# Designing a minibinder against a MenA-like protein

The target was the menaquinone via futalosine polyprenyltransferase (MenA-like protein), Nitrosopumilus/Caldivirga type, from Halieaceae, or possibly one domain of it.

Target sequence: MQRLLLVLTLAALAACNGREAVEVPLDQLVAQQAAYDGRTVVAVGTLRSHPDPQHYWIEDDGYNRVELAWADDLAPHLGRRLAVRGLFRYDPDEGRRIDVEYLALSP

Starting binder: QSERFVFPGLPPERAREEFLRQLSELFRERRITSAEFDRLNDRAIARVREEGGVPFEAALLEELLQ

A model of the two together, with the target as the first chain:
């Protein structure tokens, strides 16, 4: 195993691709928001919105929530479960969000 | 046991929706930031779920905004 240190170094570089899209439960994103800042994640939750404009988020059964930053109108998907991939950001003034790269309805 | 996310007289789903509506209104009125929105949401959930937890009340929300 230790003799594979050079291999582990190369595998770590290849594994950076795996860390670009880690599936993370919403409660973990909330509990460890600073640790996930700048990480690409996949998060699953129910799409919610409020009439005040442009505020879409996903939430789980525990009501943990993460805002979605997305260019398109998501209103047709309200109340549906989504799998969302994107860059997770946490900012003291803006809170938690995913800058969405893509999303899909969860089966 | 009454550890659940409720408003008095509302089903849990309706109570959650009303809580979110109140937070969204405060945000729209610029009385809270997005980060404060997240923190109020997280704290309210924790208060509702703790043993002997309290239902969400307008008074609790007002206290959190002091």
């Amino acid at each position: 195993m230790q003799r594979l240190l050079l291999v582990l170094t190369l595998a770590a570089l290849a594994a950076c691709n795996g860390r670009e899209a880690v599936e993370v439960p919403l409660d973990q994103l909330v509990a460890q928001q600073a640790a996930y800042d700048g990480r690409t994640v996949v998060a699953v939750g129910t799409l919610r919105s409020h009439p005040d404009p442009q505020h879409y988020w996903i939430e789980d059964d525990g009501y943990n929530r993460v805002e979605l930053a997305w260019a398109d109108d998501l209103a047709p998907h309200l109340g549906r479960r989504l799998a969302v991939r994107g860059l997770f950001r946490y900012d003291p003034d803006e809170g938690r969000r995913i800058d969405v790269e893509y999303l899909a309805l969860s089966p | 046991q009454s550890e659940r996310f409720v408003f008095p007289g509302l089903p849990p789903e309706r109570a959650r929706e009303e809580f979110l509506r109140q937070l969204s209104e405060l945000f729209r009125e610029r009385r809270i930031t997005s980060a404060e929105f997240d923190r109020l949401n997280d704290r309210a959930i924790a208060r509702v779920r703790e043993e002997g937890g309290v239902p969400f009340e307008a008074a609790l929300l007002e206290e959190l905004l002091q």

All structures and binding outcomes described here came from computation, and none was measured.

## Helix 1 and the target's strands

The predicted binding verdict for p.Glu17Tyr was worse than for the starting design, which remained the incumbent, meaning the best design so far. Binder Glu17 had formed a salt bridge with target Arg48, and the tyrosine variant could not be placed reliably on the target. Losing that charge pair may have destabilized this arrangement.

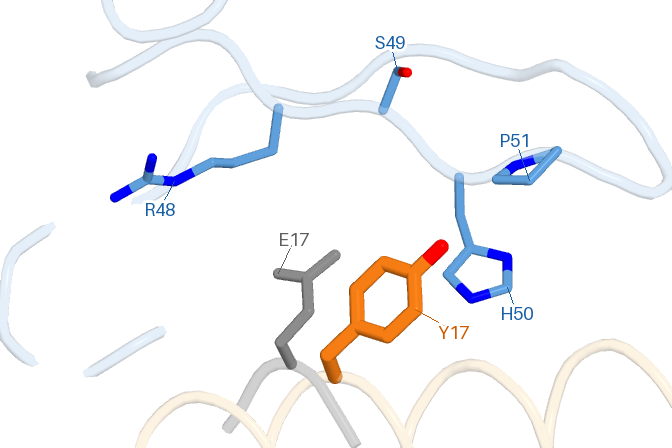
Close-up of p.Glu17Tyr by target Arg48 and His50, with the old side chain gray, the new one orange and target residues blue. Each close-up shows one of several predicted models, with close polar atoms joined by dashes; only those that persist from model to model count as bonds in the text.

When p.Arg16Ile was introduced into the incumbent, predicted binding weakened. Binder Arg16 had paired with target Glu59 and rested against Tyr63, despite the like charge of target Arg48 nearby. The variant had no dependable binding arrangement, plausibly because isoleucine lacks both the reach and the charge to engage Glu59.

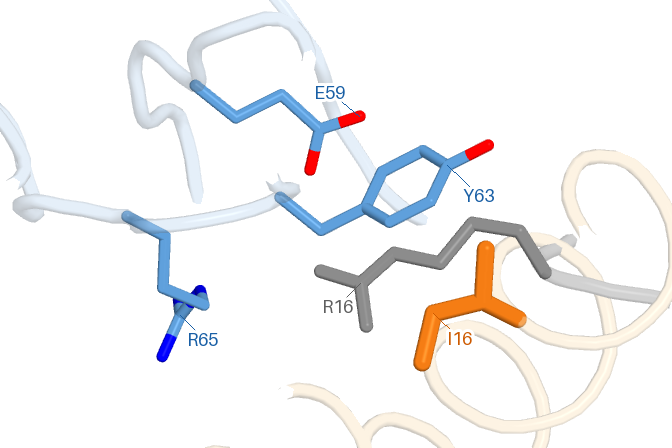
Close-up of p.Arg16Ile, laid onto the earlier design's pose, with target Glu59, Tyr63 and Arg65.

Carrying p.Phe27Tyr, the binder was about level with the incumbent in predicted binding. The new ring kept the old contact with target His55 and also touched target Pro53. An extra contact thus brought no evident benefit, and Phe27 stayed.

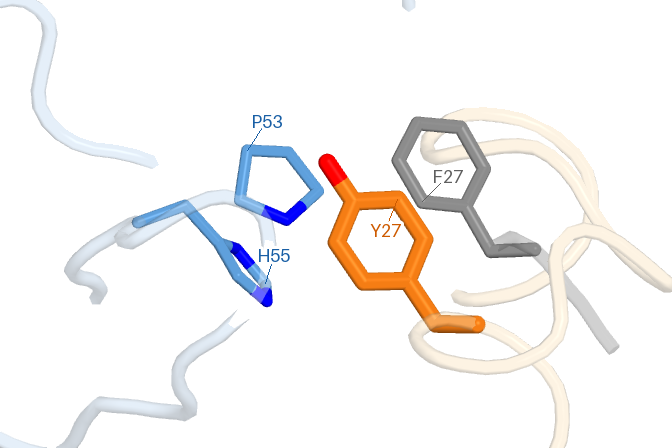
Close-up of p.Phe27Tyr with target Pro53 and His55.

## Side chains along both helices and a loop

What p.Asp38Glu and p.Asp42Tyr did together was reduce predicted binding. In helix 2, binder Asp38 had formed salt bridges with target Arg65 and Arg96 and a hydrogen bond to the Arg96 backbone, while binder Asp42 also paired with Arg96. The variant's position on the target was uncertain. Lengthening one acid and removing the other probably disturbed this network, though their effects could not be separated.

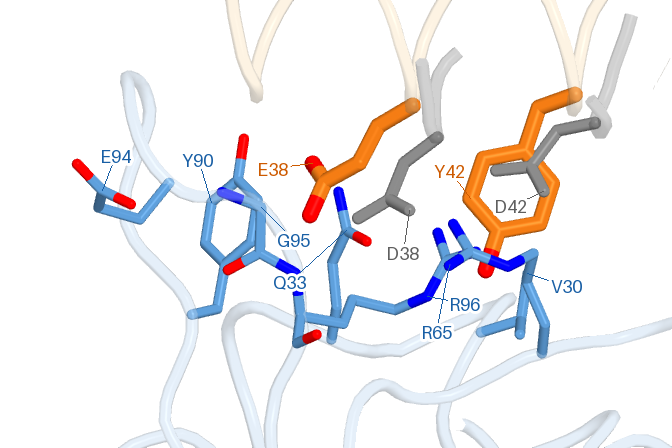
Close-up of p.Asp38Glu and p.Asp42Tyr, laid onto the earlier design's pose, with target Arg65, Glu94 and Arg96.

For p.Arg16Tyr with p.Leu20Tyr, the computed verdict was worse binding. The pair removed the binder's salt bridge to target Glu59 and enlarged the helix 1 side chain that had lain against target Trp57. No trustworthy complex emerged, so lost charge and crowding both remained possible explanations.

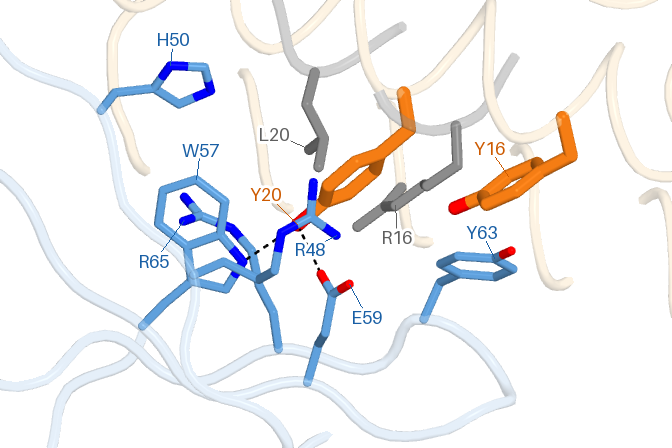
Close-up of p.Leu20Tyr and p.Arg16Tyr with target Trp57, Glu59 and Tyr63.

Introducing p.Glu51Asp left modelled binding essentially unchanged, and it was not kept. Neither acid at this binder loop position touched the target consistently. Elsewhere, binder Phe56 replaced Phe5 against target Tyr63, and binder Arg16 was no longer close to target Arg48, without a net gain.

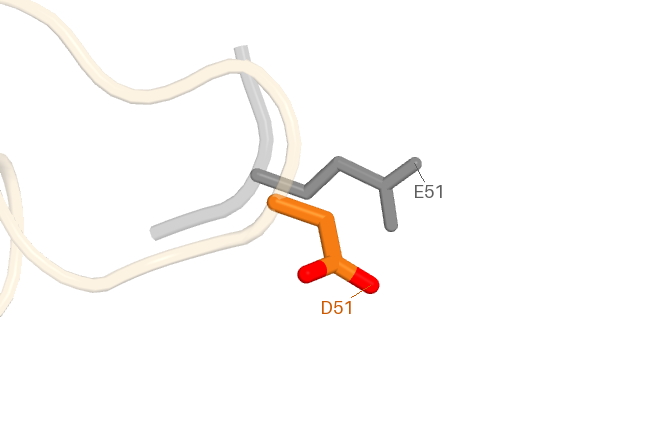
Close-up of p.Glu51Asp, with no target residue near enough to be drawn.

With p.Arg16Tyr and p.Arg21Lys, the binder was predicted to bind less well than the incumbent. Again it could not be positioned with confidence. Binder Arg21, in helix 1, had made no lasting target contact, so suspicion fell on the loss of Arg16 and its salt bridge to target Glu59, although this pair did not isolate it.

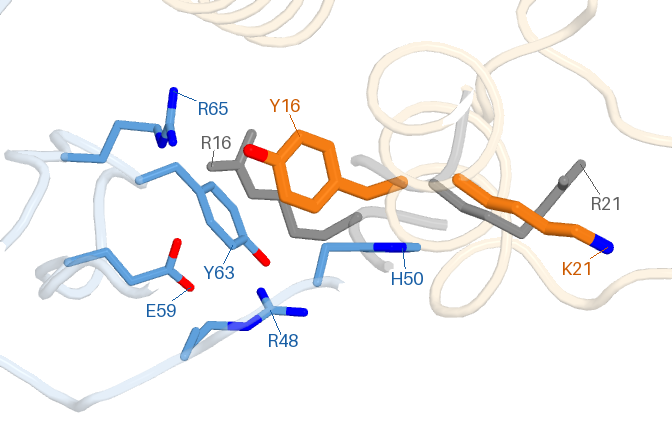
Close-up of p.Arg16Tyr and p.Arg21Lys with target Arg48, Glu59 and Tyr63.

## The Asp93 loop and the surface around Tyr63

The effect of p.Ala35Gly with p.Asn41Tyr was to boost predicted binding, and this variant became the incumbent. Near the start of helix 2, binder Ala35 had leaned on target Asp93. Gly35 instead made a backbone-to-backbone hydrogen bond with it, and binder Thr33 also bonded to the Asp93 backbone. Removing the methyl group may have let the main chains approach more closely.

Further along, binder Tyr41 kept Asn41's packing against target Arg65 but not its hydrogen bond to the Tyr63 backbone. Binder Phe5, Ser24 and Phe27 lost their packing with target Tyr63, His50 and His55, respectively. Neither mutation could be credited alone.

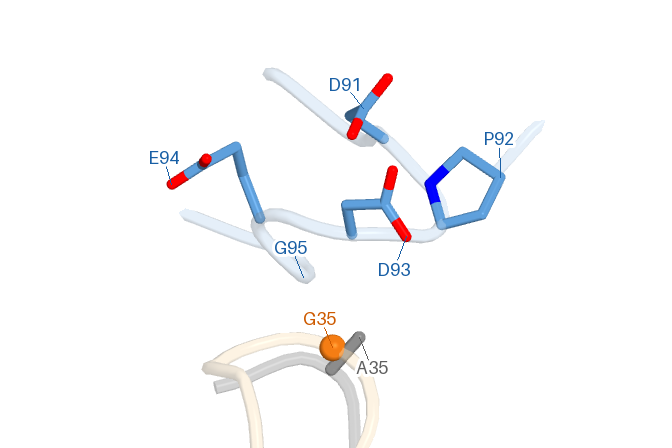
Close-up of p.Ala35Gly with target Pro92, Asp93 and Glu94.

The predicted verdict for p.Glu17Tyr in this background was improved binding, making it the new incumbent. Binder Glu17 had by now been hydrogen bonding through its backbone to target His50, without its earlier salt bridge. Tyr17 preserved that bond and added packing against His50. The mutation that had hurt the starting design therefore helped here, perhaps because there was no longer a charge pair to sacrifice.

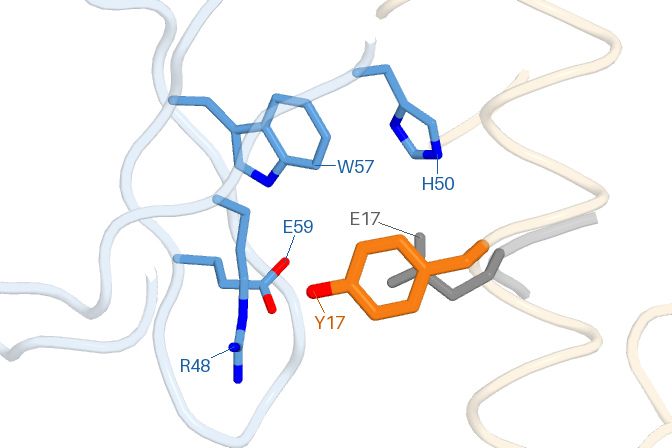
Close-up of p.Glu17Tyr with target Arg48, His50, Trp57 and Glu59.

When p.Glu13Phe and p.Arg49Lys entered the incumbent, predicted binding weakened. In helix 1, binder Glu13 had only grazed target Tyr63, whereas Phe13 lay against target Arg48 and Trp57. In helix 2, binder Lys49 retained the arginine's contact with target Gly62 and added a hydrogen bond to its backbone. These apparent gains did not explain the decline, and both mutations were dropped.

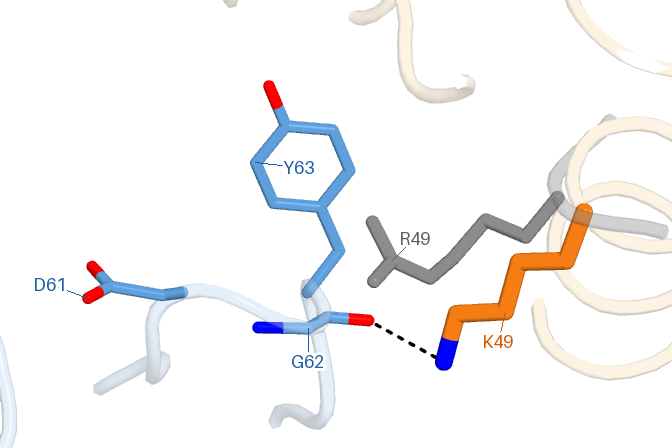
Close-up of p.Arg49Lys with target Asp61, Gly62 and Tyr63.

Carrying p.Phe27Met and p.Phe37Glu, the binder was impaired in predicted binding relative to the incumbent. Binder Phe27 had been touching target Pro53, but methionine found no stable partner. In helix 2, binder Glu37 still lay against target Arg65, adding a salt bridge to it and a hydrogen bond to target His50.

Binder Phe56 gained contact with target Tyr63, while binder Tyr17 lost its packing on target His50 and binder Arg28 left target Asp52. The new polar bonds may not have repaid the loss of two aromatic rings, since burying a charge carries a cost in displaced water.

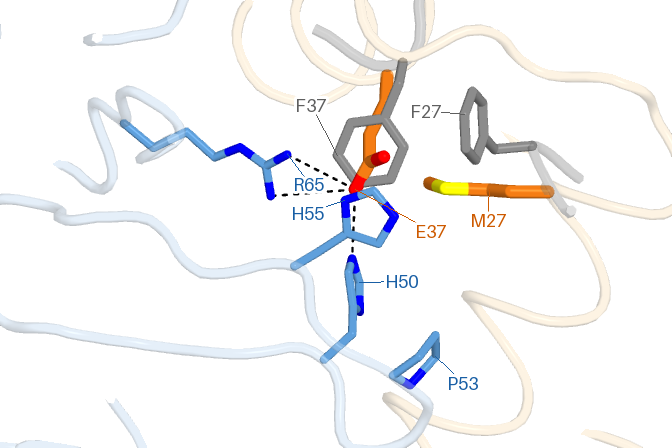
Close-up of p.Phe37Glu and p.Phe27Met with target His50, Pro53, His55 and Arg65.

What p.Arg16Tyr did on its own was reduce predicted binding. Binder Tyr16 still touched target Tyr63, but offered Glu59 a hydrogen bond in place of a salt bridge. Binder Tyr41 gained packing and a hydrogen bond with target Tyr63, while binder Tyr17 lost its packing on target His50. Every variant lacking Arg16 had fared worse, suggesting that its attraction to Glu59 outweighed any repulsion from target Arg48.

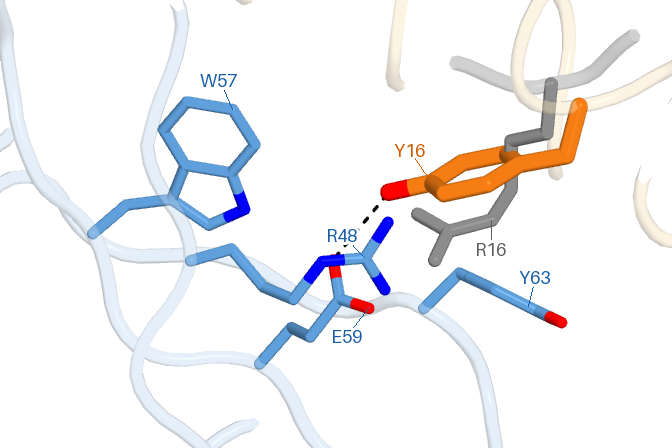
Close-up of p.Arg16Tyr with target Arg48, Trp57, Glu59 and Tyr63.

For p.Ile45Val, the computed verdict was improved binding, and the variant became the incumbent. The smaller helix 2 side chain still met target Tyr63, so the notable changes lay elsewhere. Binder Tyr17 gained packing on target Trp57 and a hydrogen bond to Glu59, binder Leu20 reached target Arg65, and binder Arg16 moved clear of target Arg48. Trimming one carbon may have allowed helix 1 to settle more favorably.

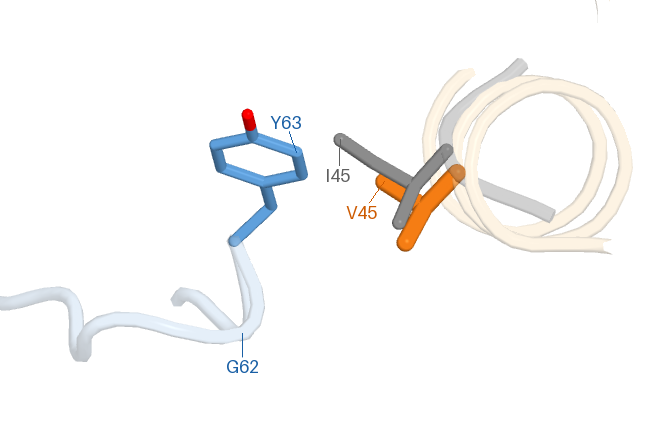
Close-up of p.Ile45Val with target Gly62 and Tyr63.

When p.Tyr41Lys was introduced, predicted binding weakened sharply, and Tyr41 was retained. That binder residue had been packing against target Tyr63 and Arg65 and hydrogen bonding to the Tyr63 backbone. Lysine made no persistent contact, and the binder adopted a different pose. It probably could not replace the ring's broad surface, and its positive charge would have been unwelcome beside Arg65.

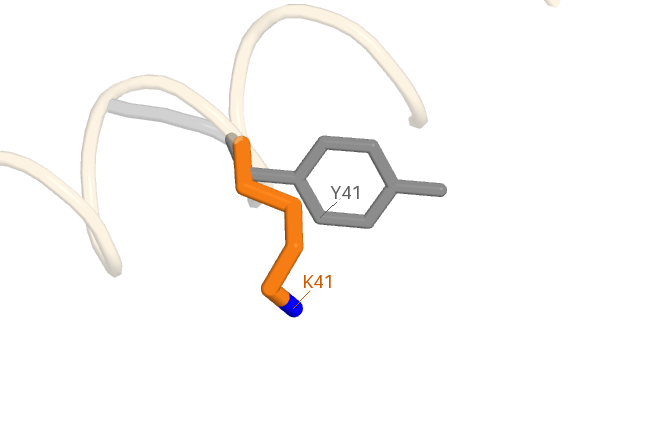
Close-up of p.Tyr41Lys, with the old binder laid onto the new pose and no target residue near enough to be drawn.

## The histidines and their neighbors

Carrying p.Ser24Asp, the binder improved in predicted binding and became the incumbent. In helix 1, binder Ser24 had hydrogen bonded only to target His55. Asp24 bonded to both His50 and His55 and also packed against His55. A carboxylate can accept hydrogen bonds through two oxygens, which likely suited this pair. The gain came despite binder Tyr17 losing its backbone bond to target His50 and binder Arg28 losing contact with target Pro53.

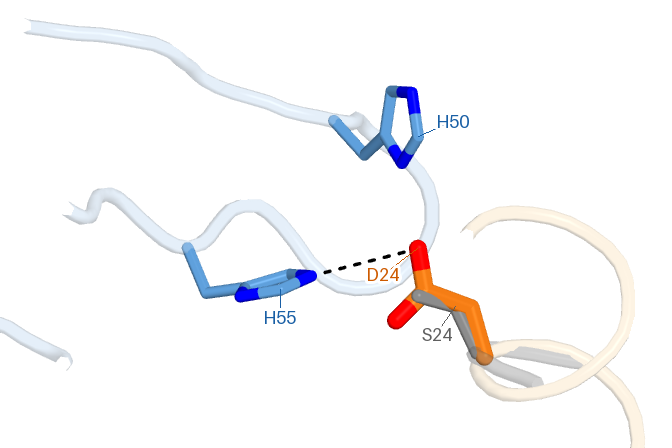
Close-up of p.Ser24Asp with target His50 and His55.

The combined effect of p.Tyr17Glu and p.Gly35Arg was to reduce predicted binding greatly, so the incumbent stood. Binder Tyr17 had packed against target Arg48, Trp57 and Glu59 and hydrogen bonded to Arg48 and Glu59. Glutamate offered only a salt bridge to Arg48. Binder Arg35 touched target Tyr90 and Pro92 but lacked glycine's backbone bond to Asp93.

Binder Thr33 and Arg39 also lost their bonds to the backbone of that target loop. Binder Leu20 and Arg21 gained contact with target His50, and binder Arg16 again approached target Arg48. Two separate patches had been disrupted, and either could have driven the decline.

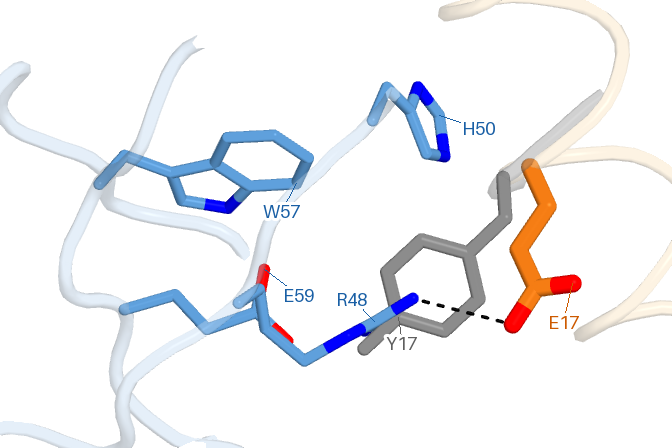
Close-up of p.Tyr17Glu with target Arg48, His50, Trp57 and Glu59.

## What the target wants from a binder

The best design carried p.Glu17Tyr, p.Ser24Asp, p.Ala35Gly, p.Asn41Tyr and p.Ile45Val. It was predicted to bind far better than the starting design, with a confidently modelled interface.

Best binder: QSERFVFPGLPPERARYEFLRQLDELFRERRITSGEFDRLYDRAVARVREEGGVPFEAALLEELLQ

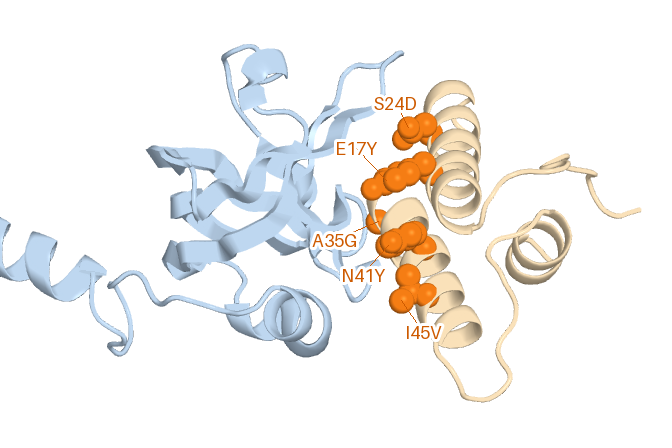
The whole final complex, with the target pale blue, the binder pale orange and side chains that differ from the start as orange spheres.

On binder helix 1, the predictions favored arginine at position 16 to pair with target Glu59, and aspartate at 24 to bridge target His50 and His55. Tyrosine at 17 came to span target Arg48, Trp57 and Glu59, but helped only after helix 2 had changed. Binder Leu20 supplied packing against target Trp57 and Arg65.

On binder helix 2, they favored tyrosine at 41 against target Tyr63 and Arg65, with a compact valine at 45 beside Tyr63. The best design kept Phe37 against target Arg65 and aspartates at 38 and 42 facing target Arg65 and Arg96. Glycine at 35 allowed backbone pairing with target Asp93. Support for these binder residues at 20, 35, 37, 38 and 42 was less direct, because they were only changed in pairs.

The predictions argued against replacing binder Arg16, putting lysine at 41, or combining glutamate at 17 with a bulky arginine at 35. They favored preserving the charge pairs and close backbone approach, and judging each added contact by what it did to the whole interface.